# Side-chain replacements in a minibinder against a DUF4176 protein

The target is a DUF4176 domain-containing protein from *Collinsella*.

Target sequence: MLCMVTTDDWLPIGSVVYVGGFEDPVMIVGYLGSDAGGGKVWDCFARRYPSGWSPDESDVMFDRDAIEGVLALGYQDEQFAALVDRLDALASELKGAAGPAGEGEAAR

Starting binder sequence: GEAEKRALIARVEELFRRILAIVAEKSDPGERDRLIAEMRERVAELAGEHPSEARYLSMQTARALRKGDEEKARRHFEALMMVFQ

Co-folded model of the target and the binder:
């Protein structure tokens, strides 16, 4: 069942979402990471649902504009609310003034 | 009941309009913040069985209002009102 949750802002870790280009739902576990080979800084990275971590699977990385639905929201409190402001500032710094190429699809 | 729920929704909508007016005029941030707190309290009363979506959306609405981002505030608020339908 889909929530009526807007996705243009940061979601808490533990949120389970659908992302464009990926058929299975994923669970957000972190922010502002990059793949060793890619160099691009992604808004979010996630693990596949329901299995989570696996030695044979890489993290799924994506920007917020690739989120196509929210199945569940992770835990939220005032620590998360404070983090969101810091994430805005850090994302702006790490992605630079020119901005990334606007990739709207998840990396595998 | 339903009448009480509708009245509470109307109160939240009125608070949002008043806050937006303060944001647009760039006036009185103390009153803005006081009204935001009241709006979030009313939203918590409405949330009932579905507090997670309401909590998230009211937090993001409040953030956008404090930053003066009227477009984002409206998007989050509209989604918030959909939770109550």
């Amino acid at each position: 069942m889909l929530c009526m949750v807007t996705t243009d802002d940061w979601l808490p870790i533990g949120s389970v979402v659908y992302v464009g280009g990926f058929e299975d739902p994923v669970m957000i576990v972190g922010y502002l990471g990059s793949d060793a080979g890619g160099g691009k800084v992604w808004d979010c990275f996630a693990r596949r649902y329901p299995s989570g971590w696996s030695p044979d699977e890489s993290d799924v990385m994506f920007d917020r504009d690739a989120i196509e639905g929210v199945l569940a929201l992770g835990y939220q409190d005032e620590q998360f609310a404070a983090l969101v402001d810091r994430l805005d500032a850090l994302a702006s710094e790490l992605k630079g003034a020119a901005g990334p190429a606007g990739e709207g699809e998840a990396a595998r | 009941g339903e009448a009480e729920k509708r009245a509470l929704i109307a109160r939240v909508e009125e608070l949002f309009r008043r806050i937006l007016a303060i944001v647009a005029e760039k006036s009185d941030p103390g009153e803005r913040d006081r009204l935001i707190a009241e709006m979030r309290e009313r939203v918590a009363e409405l949330a009932g069985e579905h507090p997670s979506e309401a909590r998230y959306l009211s937090m993001q609405t409040a953030r956008a209002l404090r930053k003066g981002d009227e477009e984002k505030a409206r998007r989050h608020f509209e989604a918030l009102m959909m939770v109550f339908q």

All structures and binding effects described here are computed predictions rather than measurements.

## 1. Pro51Ala and Leu57Asn

Together, the binder replacements Pro51Ala and Leu57Asn, both in helix 3, are predicted to be helpful. Leu57 only grazes target Met4, Val5 and Thr6, whereas Asn57 hydrogen-bonds to the Met4 backbone and rests against Val5. Binder Glu53 also gains a bond to that backbone, and binder His76 settles against target Asp9. Position 51 has no lasting target contact, so an amide pairing with exposed loop backbone is the likelier cause, though it is not isolated. This mutant becomes the reference, the design on which further replacements are made and judged.

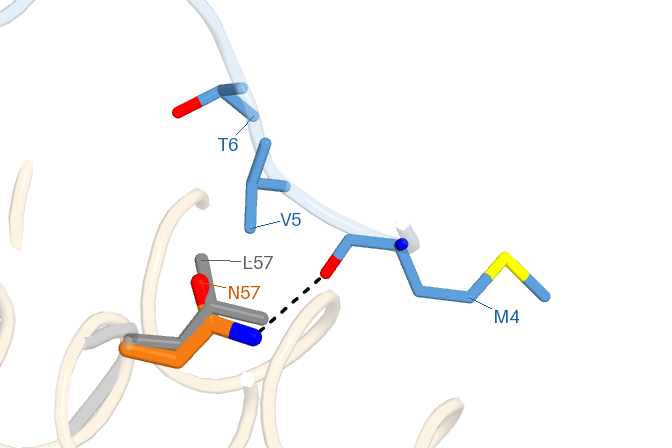
Leu57Asn, with the old side chain in gray, the new one in orange, and target Met4, Val5 and Thr6 in blue. These views use one predicted model apiece and draw its polar contacts as dashes; the text goes by what most predictions agree on, which may be fewer bonds.

## 2. Ala3Glu, Lys5Arg and Ala79Lys

The combination of Ala3Glu, Lys5Arg and Ala79Lys is predicted to be harmless but no improvement. Binder positions 3 and 5, in helix 1, do not engage the target. In helix 4, Lys79 lies along target Met4, Val5 and Thr6, where alanine scarcely reaches Met4. The added contact brings no net benefit, and the reference stands.

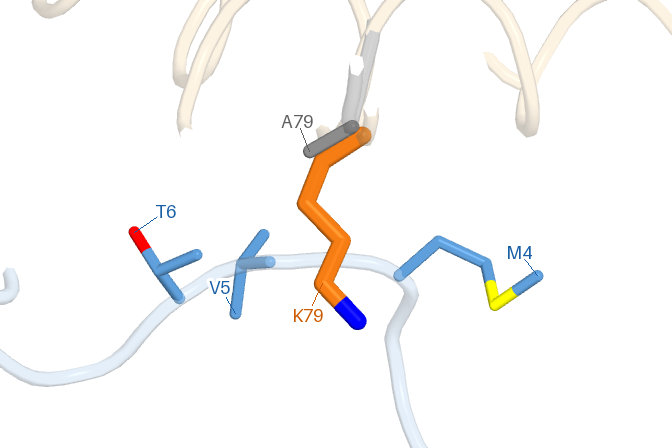
Ala79Lys beside target Met4, Val5 and Thr6.

## 3. Arg55Lys

With Arg55Lys, the design is expected to be a stronger binder, and it becomes the reference. Both side chains reach from helix 3 to lie against target Gln76 and hydrogen-bond to its backbone. Binder Glu53 gains contact with target Val5, perhaps through a small shift in fit, but the contacts at position 55 do not explain the gain.

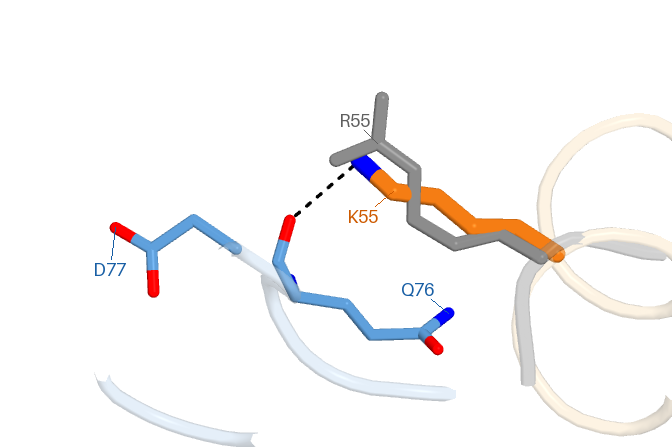
Arg55Lys beside target Gln76 and Asp77.

## 4. Ala21Pro, Ala79Lys and Met82Glu

Introducing Ala21Pro, Ala79Lys and Met82Glu is predicted to be helpful, and all three enter the reference. Lys79 again covers target Met4, Val5 and Thr6. Before and after, position 21 stays out of the interface and position 82 only brushes Met4. Binder His50 and Glu53 close in on Met4, while binder His76 loses its packing with target Asp9. Better enclosure of Met4 may underlie the gain, but no single replacement can be credited.

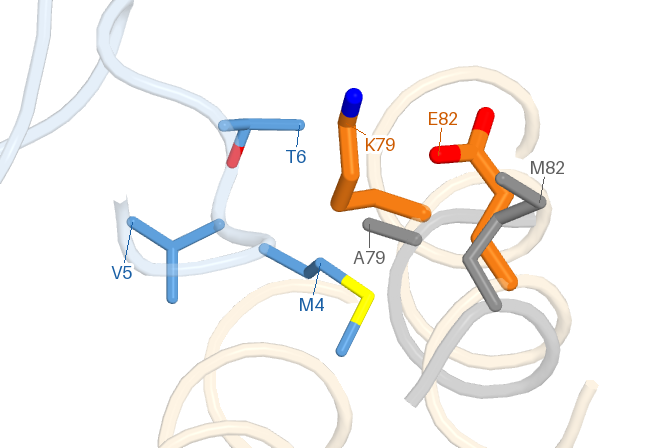
Ala79Lys and Met82Glu with target Met4, Val5 and Thr6.

## 5. Ala62Val

Ala62Val is predicted to be very harmful and is discarded. Neither residue at this helix 3 position has a steady target contact, yet binder His50 loses touch with target Met4. The bulkier, branched valine may disturb the binder's own helical packing.

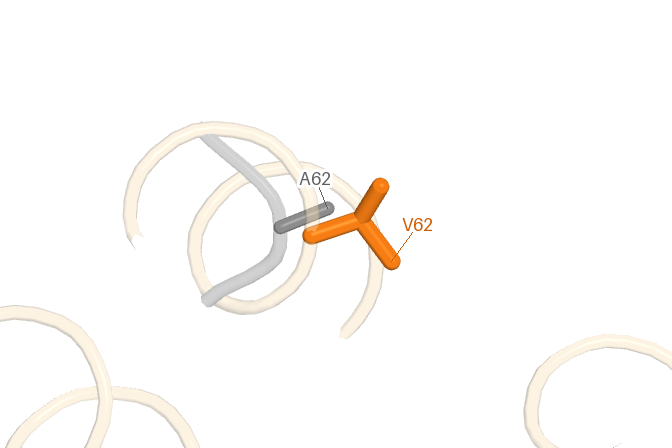
Ala62Val, with no target residue near enough to be drawn.

## 6. Ala3Glu and Ile19Leu

The mutant carrying Ala3Glu and Ile19Leu is expected to be neither a stronger nor a weaker binder. Both helix 1 positions remain outside the interface, which probably accounts for the tolerance. The reference is unchanged.

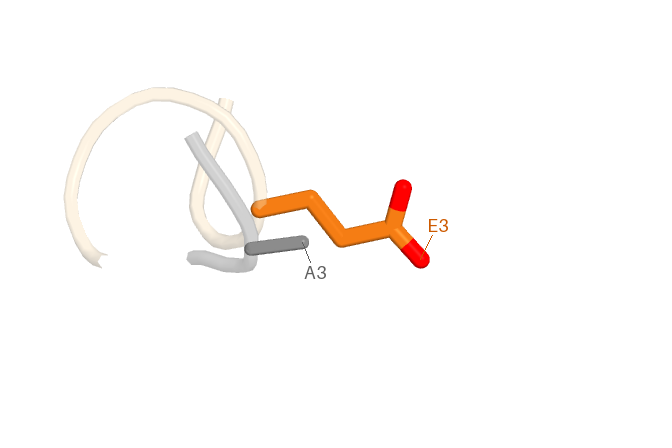
Ala3Glu, with no target residue within drawing range.

## 7. Ser52Leu

Ser52Leu, in helix 3, is predicted to be harmful and is not kept. Serine hydrogen-bonds to target Gln76 through both its backbone and its hydroxyl. Leucine preserves only the backbone bond, suggesting that the small polar side chain helps to hold the glutamine.

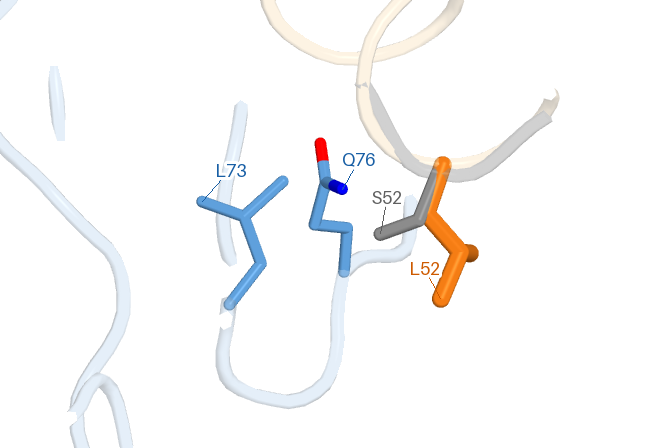
Ser52Leu near target Leu73 and Gln76.

## 8. Asn57Ala, Gln60Met and His76Tyr

Asn57Ala, Gln60Met and His76Tyr are expected to give a much weaker binder, so the reference stays. Ala57 gives up the bond to the target Met4 backbone, as does binder Glu53. Met60 cannot reproduce the glutamine's bond to the target Trp10 backbone, and binder Tyr76 bonds to target Asp9 instead of Thr6. The lost backbone bonds plausibly outweigh a new salt bridge between binder Lys72 and target Asp8.

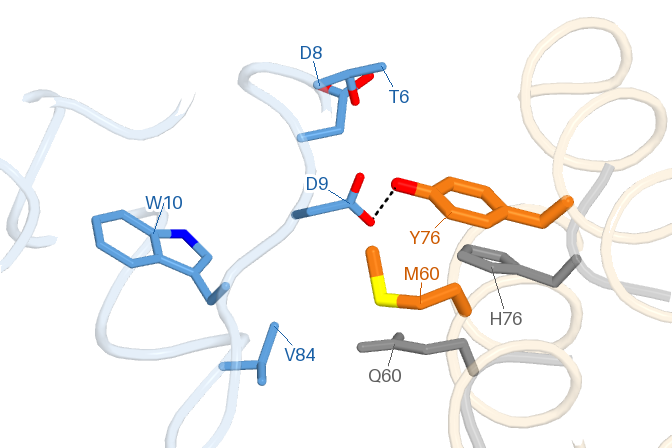
His76Tyr and Gln60Met among target Thr6, Asp8, Asp9, Trp10 and Val84.

## 9. Glu53Asp, Arg63Asp and Lys79Gly

As a set, Glu53Asp, Arg63Asp and Lys79Gly are predicted to be severely harmful and are dropped. The mutant cannot be placed reliably on the target, so only the old contacts offer clues. Arg63 forms salt bridges with target Asp9, Asp85 and Asp88, which would probably repel an aspartate. Shortening residues 53 and 79 may also uncover target Met4 and Val5.

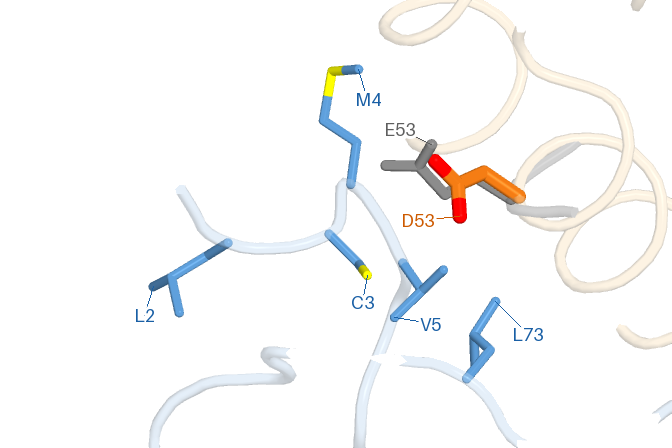
Glu53Asp, overlaid on the reference pose, with target Leu2 to Val5 and Leu73.

## 10. Glu53Leu, Lys79Ile and Glu82Lys

The Glu53Leu, Lys79Ile and Glu82Lys mutant is expected to be a far weaker binder and is set aside. Leu53 and Ile79 still meet target Met4, but their predecessors' contacts with Cys3, Val5 and Thr6 disappear, as does the bond from position 53 to the Met4 backbone. Lys82 finds no steady partner. Hydrophobic side chains seem a poor substitute for long polar ones along this loop, although the three effects cannot be separated.

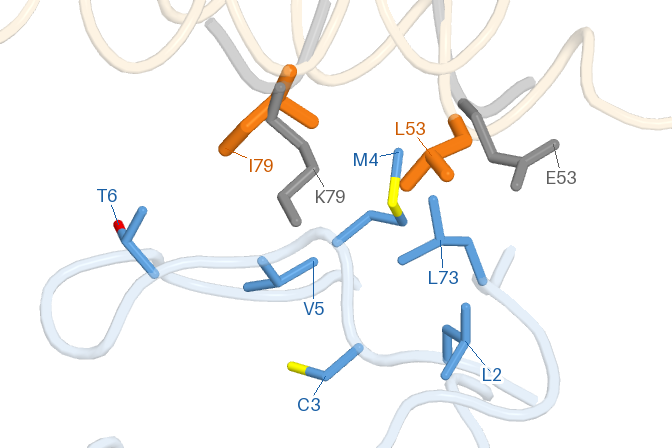
Glu53Leu and Lys79Ile with target Leu2 to Thr6 and Leu73.

## 11. Lys55Leu

On its own, Lys55Leu is predicted to be very harmful, and lysine is retained. The leucine side chain has no donor for the backbone of target Gln76 and hardly reaches that residue. Binder Tyr56 also loses its hydrogen bond and packing with Gln76, so a donor at position 55 appears to secure its neighbour too.

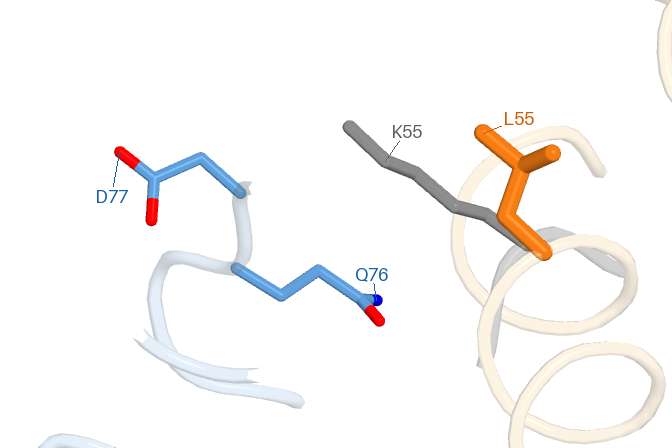
Lys55Leu beside target Gln76 and Asp77.

## 12. Asn57Phe

Asn57Phe is expected to yield a much weaker binder and is not adopted. The ring makes no stable target contact, and both position 57 and binder Glu53 lose their hold on the target's Met4 backbone and Val5. New contacts, including a bond from binder Lys79 to that backbone, apparently fail to compensate. Like leucine and alanine, phenylalanine lacks the polar group that this site seems to need.

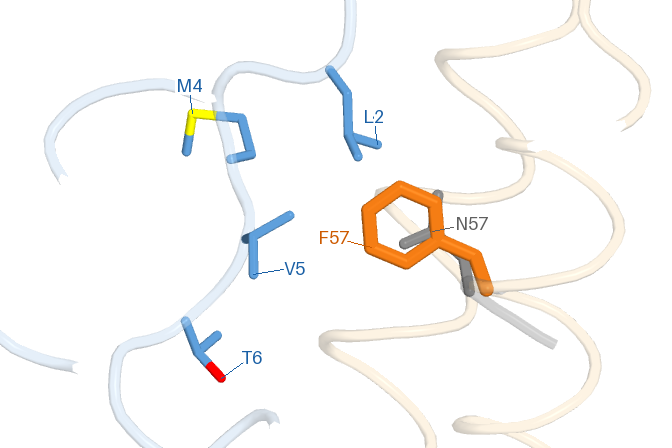
Asn57Phe with target Leu2, Met4, Val5 and Thr6.

## 13. Val83Asp

The helix 4 replacement Val83Asp is predicted to be highly harmful, and valine stays. Either residue only skims target Met4, but binder His50 and Glu53 lose packing there, even as binder Glu82 gains some. A charge in place of a hydrophobic side chain may unsettle the binder's helices, though the contacts leave the cause uncertain.

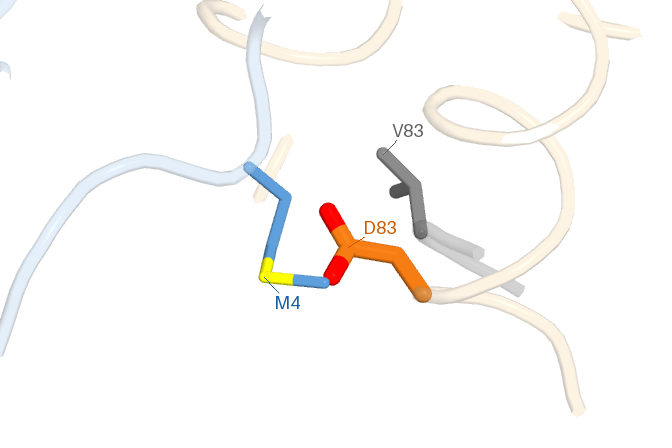
Val83Asp near target Met4.

## 14. His50Ser, Met59Pro and Arg75Leu

Combining His50Ser, Met59Pro and Arg75Leu is predicted to be severely harmful, and none is kept. No dependable bound arrangement emerges. In the reference, His50 touches target Met4, Met59 leans on target Phe80, and Arg75 pairs with target Asp8. The replacements put these contacts at risk, and proline may additionally distort helix 3.

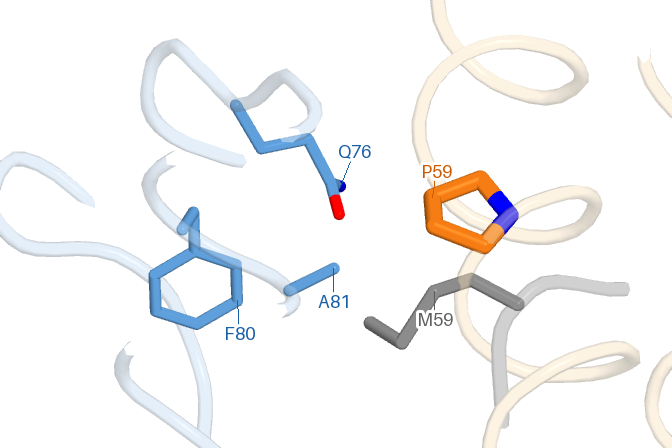
Met59Pro with target Gln76, Phe80 and Ala81.

## 15. Ala3Glu and Lys55Arg

Ala3Glu with Lys55Arg is predicted to be harmless, without displacing the reference. Position 3 again has no target partner, and arginine reproduces the lysine's contacts with target Gln76. The advantage of lysine in mutant 3 is not evident here, so it may depend on the surrounding sequence.

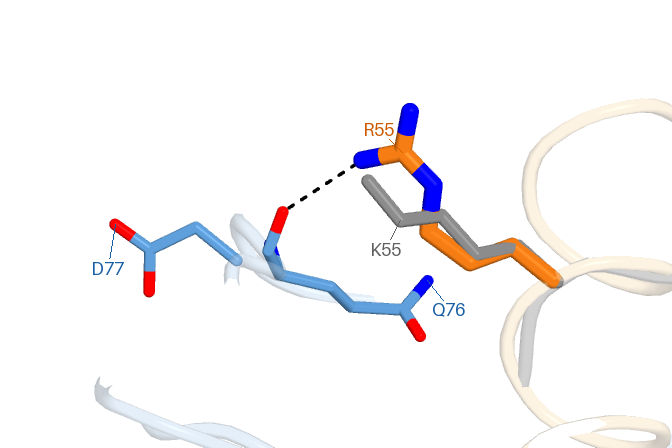
Lys55Arg beside target Gln76 and Asp77.

## 16. Glu53Asn and Lys72Glu

With Glu53Asn and Lys72Glu, the design is expected to be a far weaker binder, and the reference holds. The mutant's position on the target is too uncertain to assign contacts. Glu72 puts a negative charge where lysine pairs with target Asp9, and the shorter Asn53 may not span target Cys3 to Val5. Either change could be responsible.

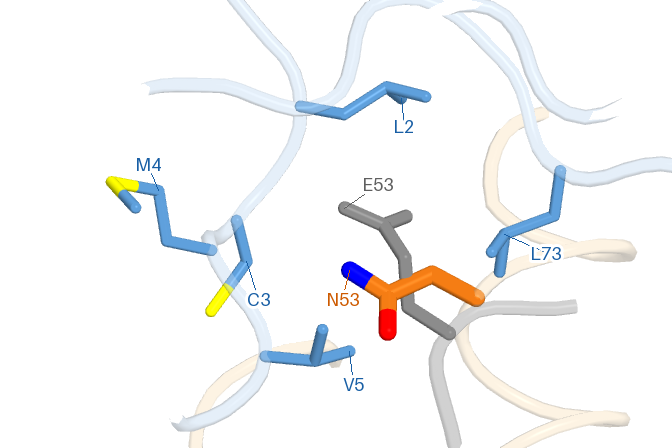
Glu53Asn with target Leu2 to Val5 and Leu73.

## 17. His50Thr, Arg75His and Lys79Tyr

His50Thr, Arg75His and Lys79Tyr are jointly predicted to be very harmful and are not carried forward. Thr50 no longer meets target Met4, and His75 trades the salt bridge with target Asp8 for contact with Thr6, while Tyr79 keeps the lysine's partners. Hydrogen bonds from binder Tyr56 to target Gln76 and from binder Gln60 to target Trp10 also vanish, suggesting that the disturbance spreads to helix 3.

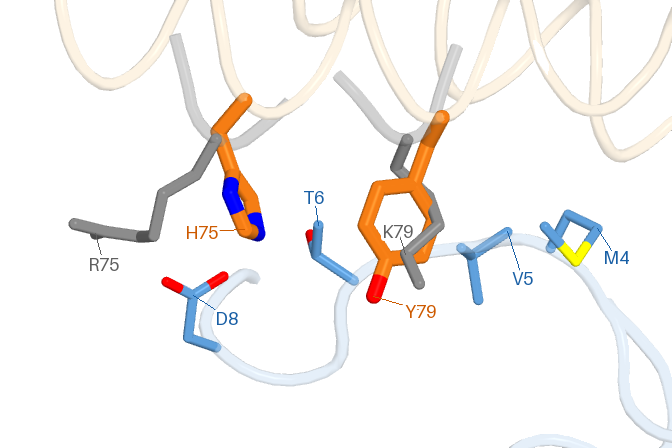
Lys79Tyr and Arg75His with target Met4, Val5, Thr6 and Asp8.

## The final design and the target's preferences

The best design is mutant 4, which carries Ala21Pro, Pro51Ala, Arg55Lys, Leu57Asn, Ala79Lys and Met82Glu. It is expected to be a far stronger binder than the starting design, and its interface is modelled with confidence.

Final binder sequence: GEAEKRALIARVEELFRRILPIVAEKSDPGERDRLIAEMRERVAELAGEHASEAKYNSMQTARALRKGDEEKARRHFEKLMEVFQ

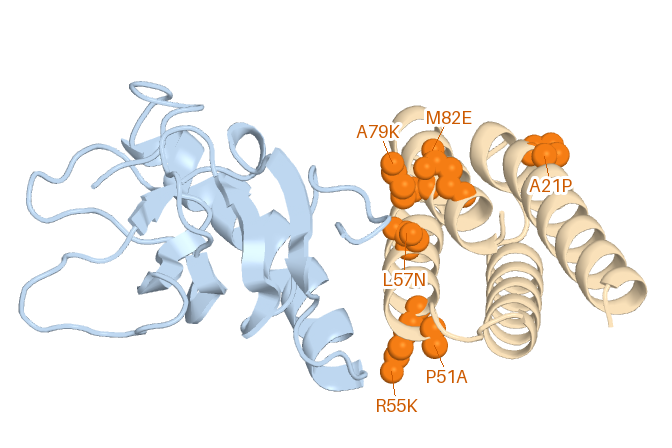
The final complex, with the target in pale blue, the binder in pale orange, and side chains that differ from the start as orange spheres.

The predictions favor a helix 3 that surrounds a hydrophobic centre with hydrogen bonds, many to the target's backbone. Binder Tyr56, which is never replaced, sits among target Val5, Trp10, Leu11, Pro12, Leu73, Gln76 and Phe80, and binder Met59 adds contact with Phe80. Single replacements support a small hydroxyl side chain at 52 and a long, basic donor at 55, both for target Gln76, and an amide at 57 for the target Met4 backbone.

On the less direct evidence of combined replacements, the predictions also favor binder His50, Glu53, His76 and Lys79 along the target's N-terminal loop, and binder Gln60 at the target Trp10 backbone. Positive charges at binder positions 63, 72 and 75 complement target Asp8, Asp9, Asp85 and Asp88. The changes to avoid, by the same predictions, are nonpolar side chains at the hydrogen-bonding positions, acids facing the target's aspartates, and replacements that may strain the binder's fold, such as valine at 62, aspartate at 83 and probably proline at 59.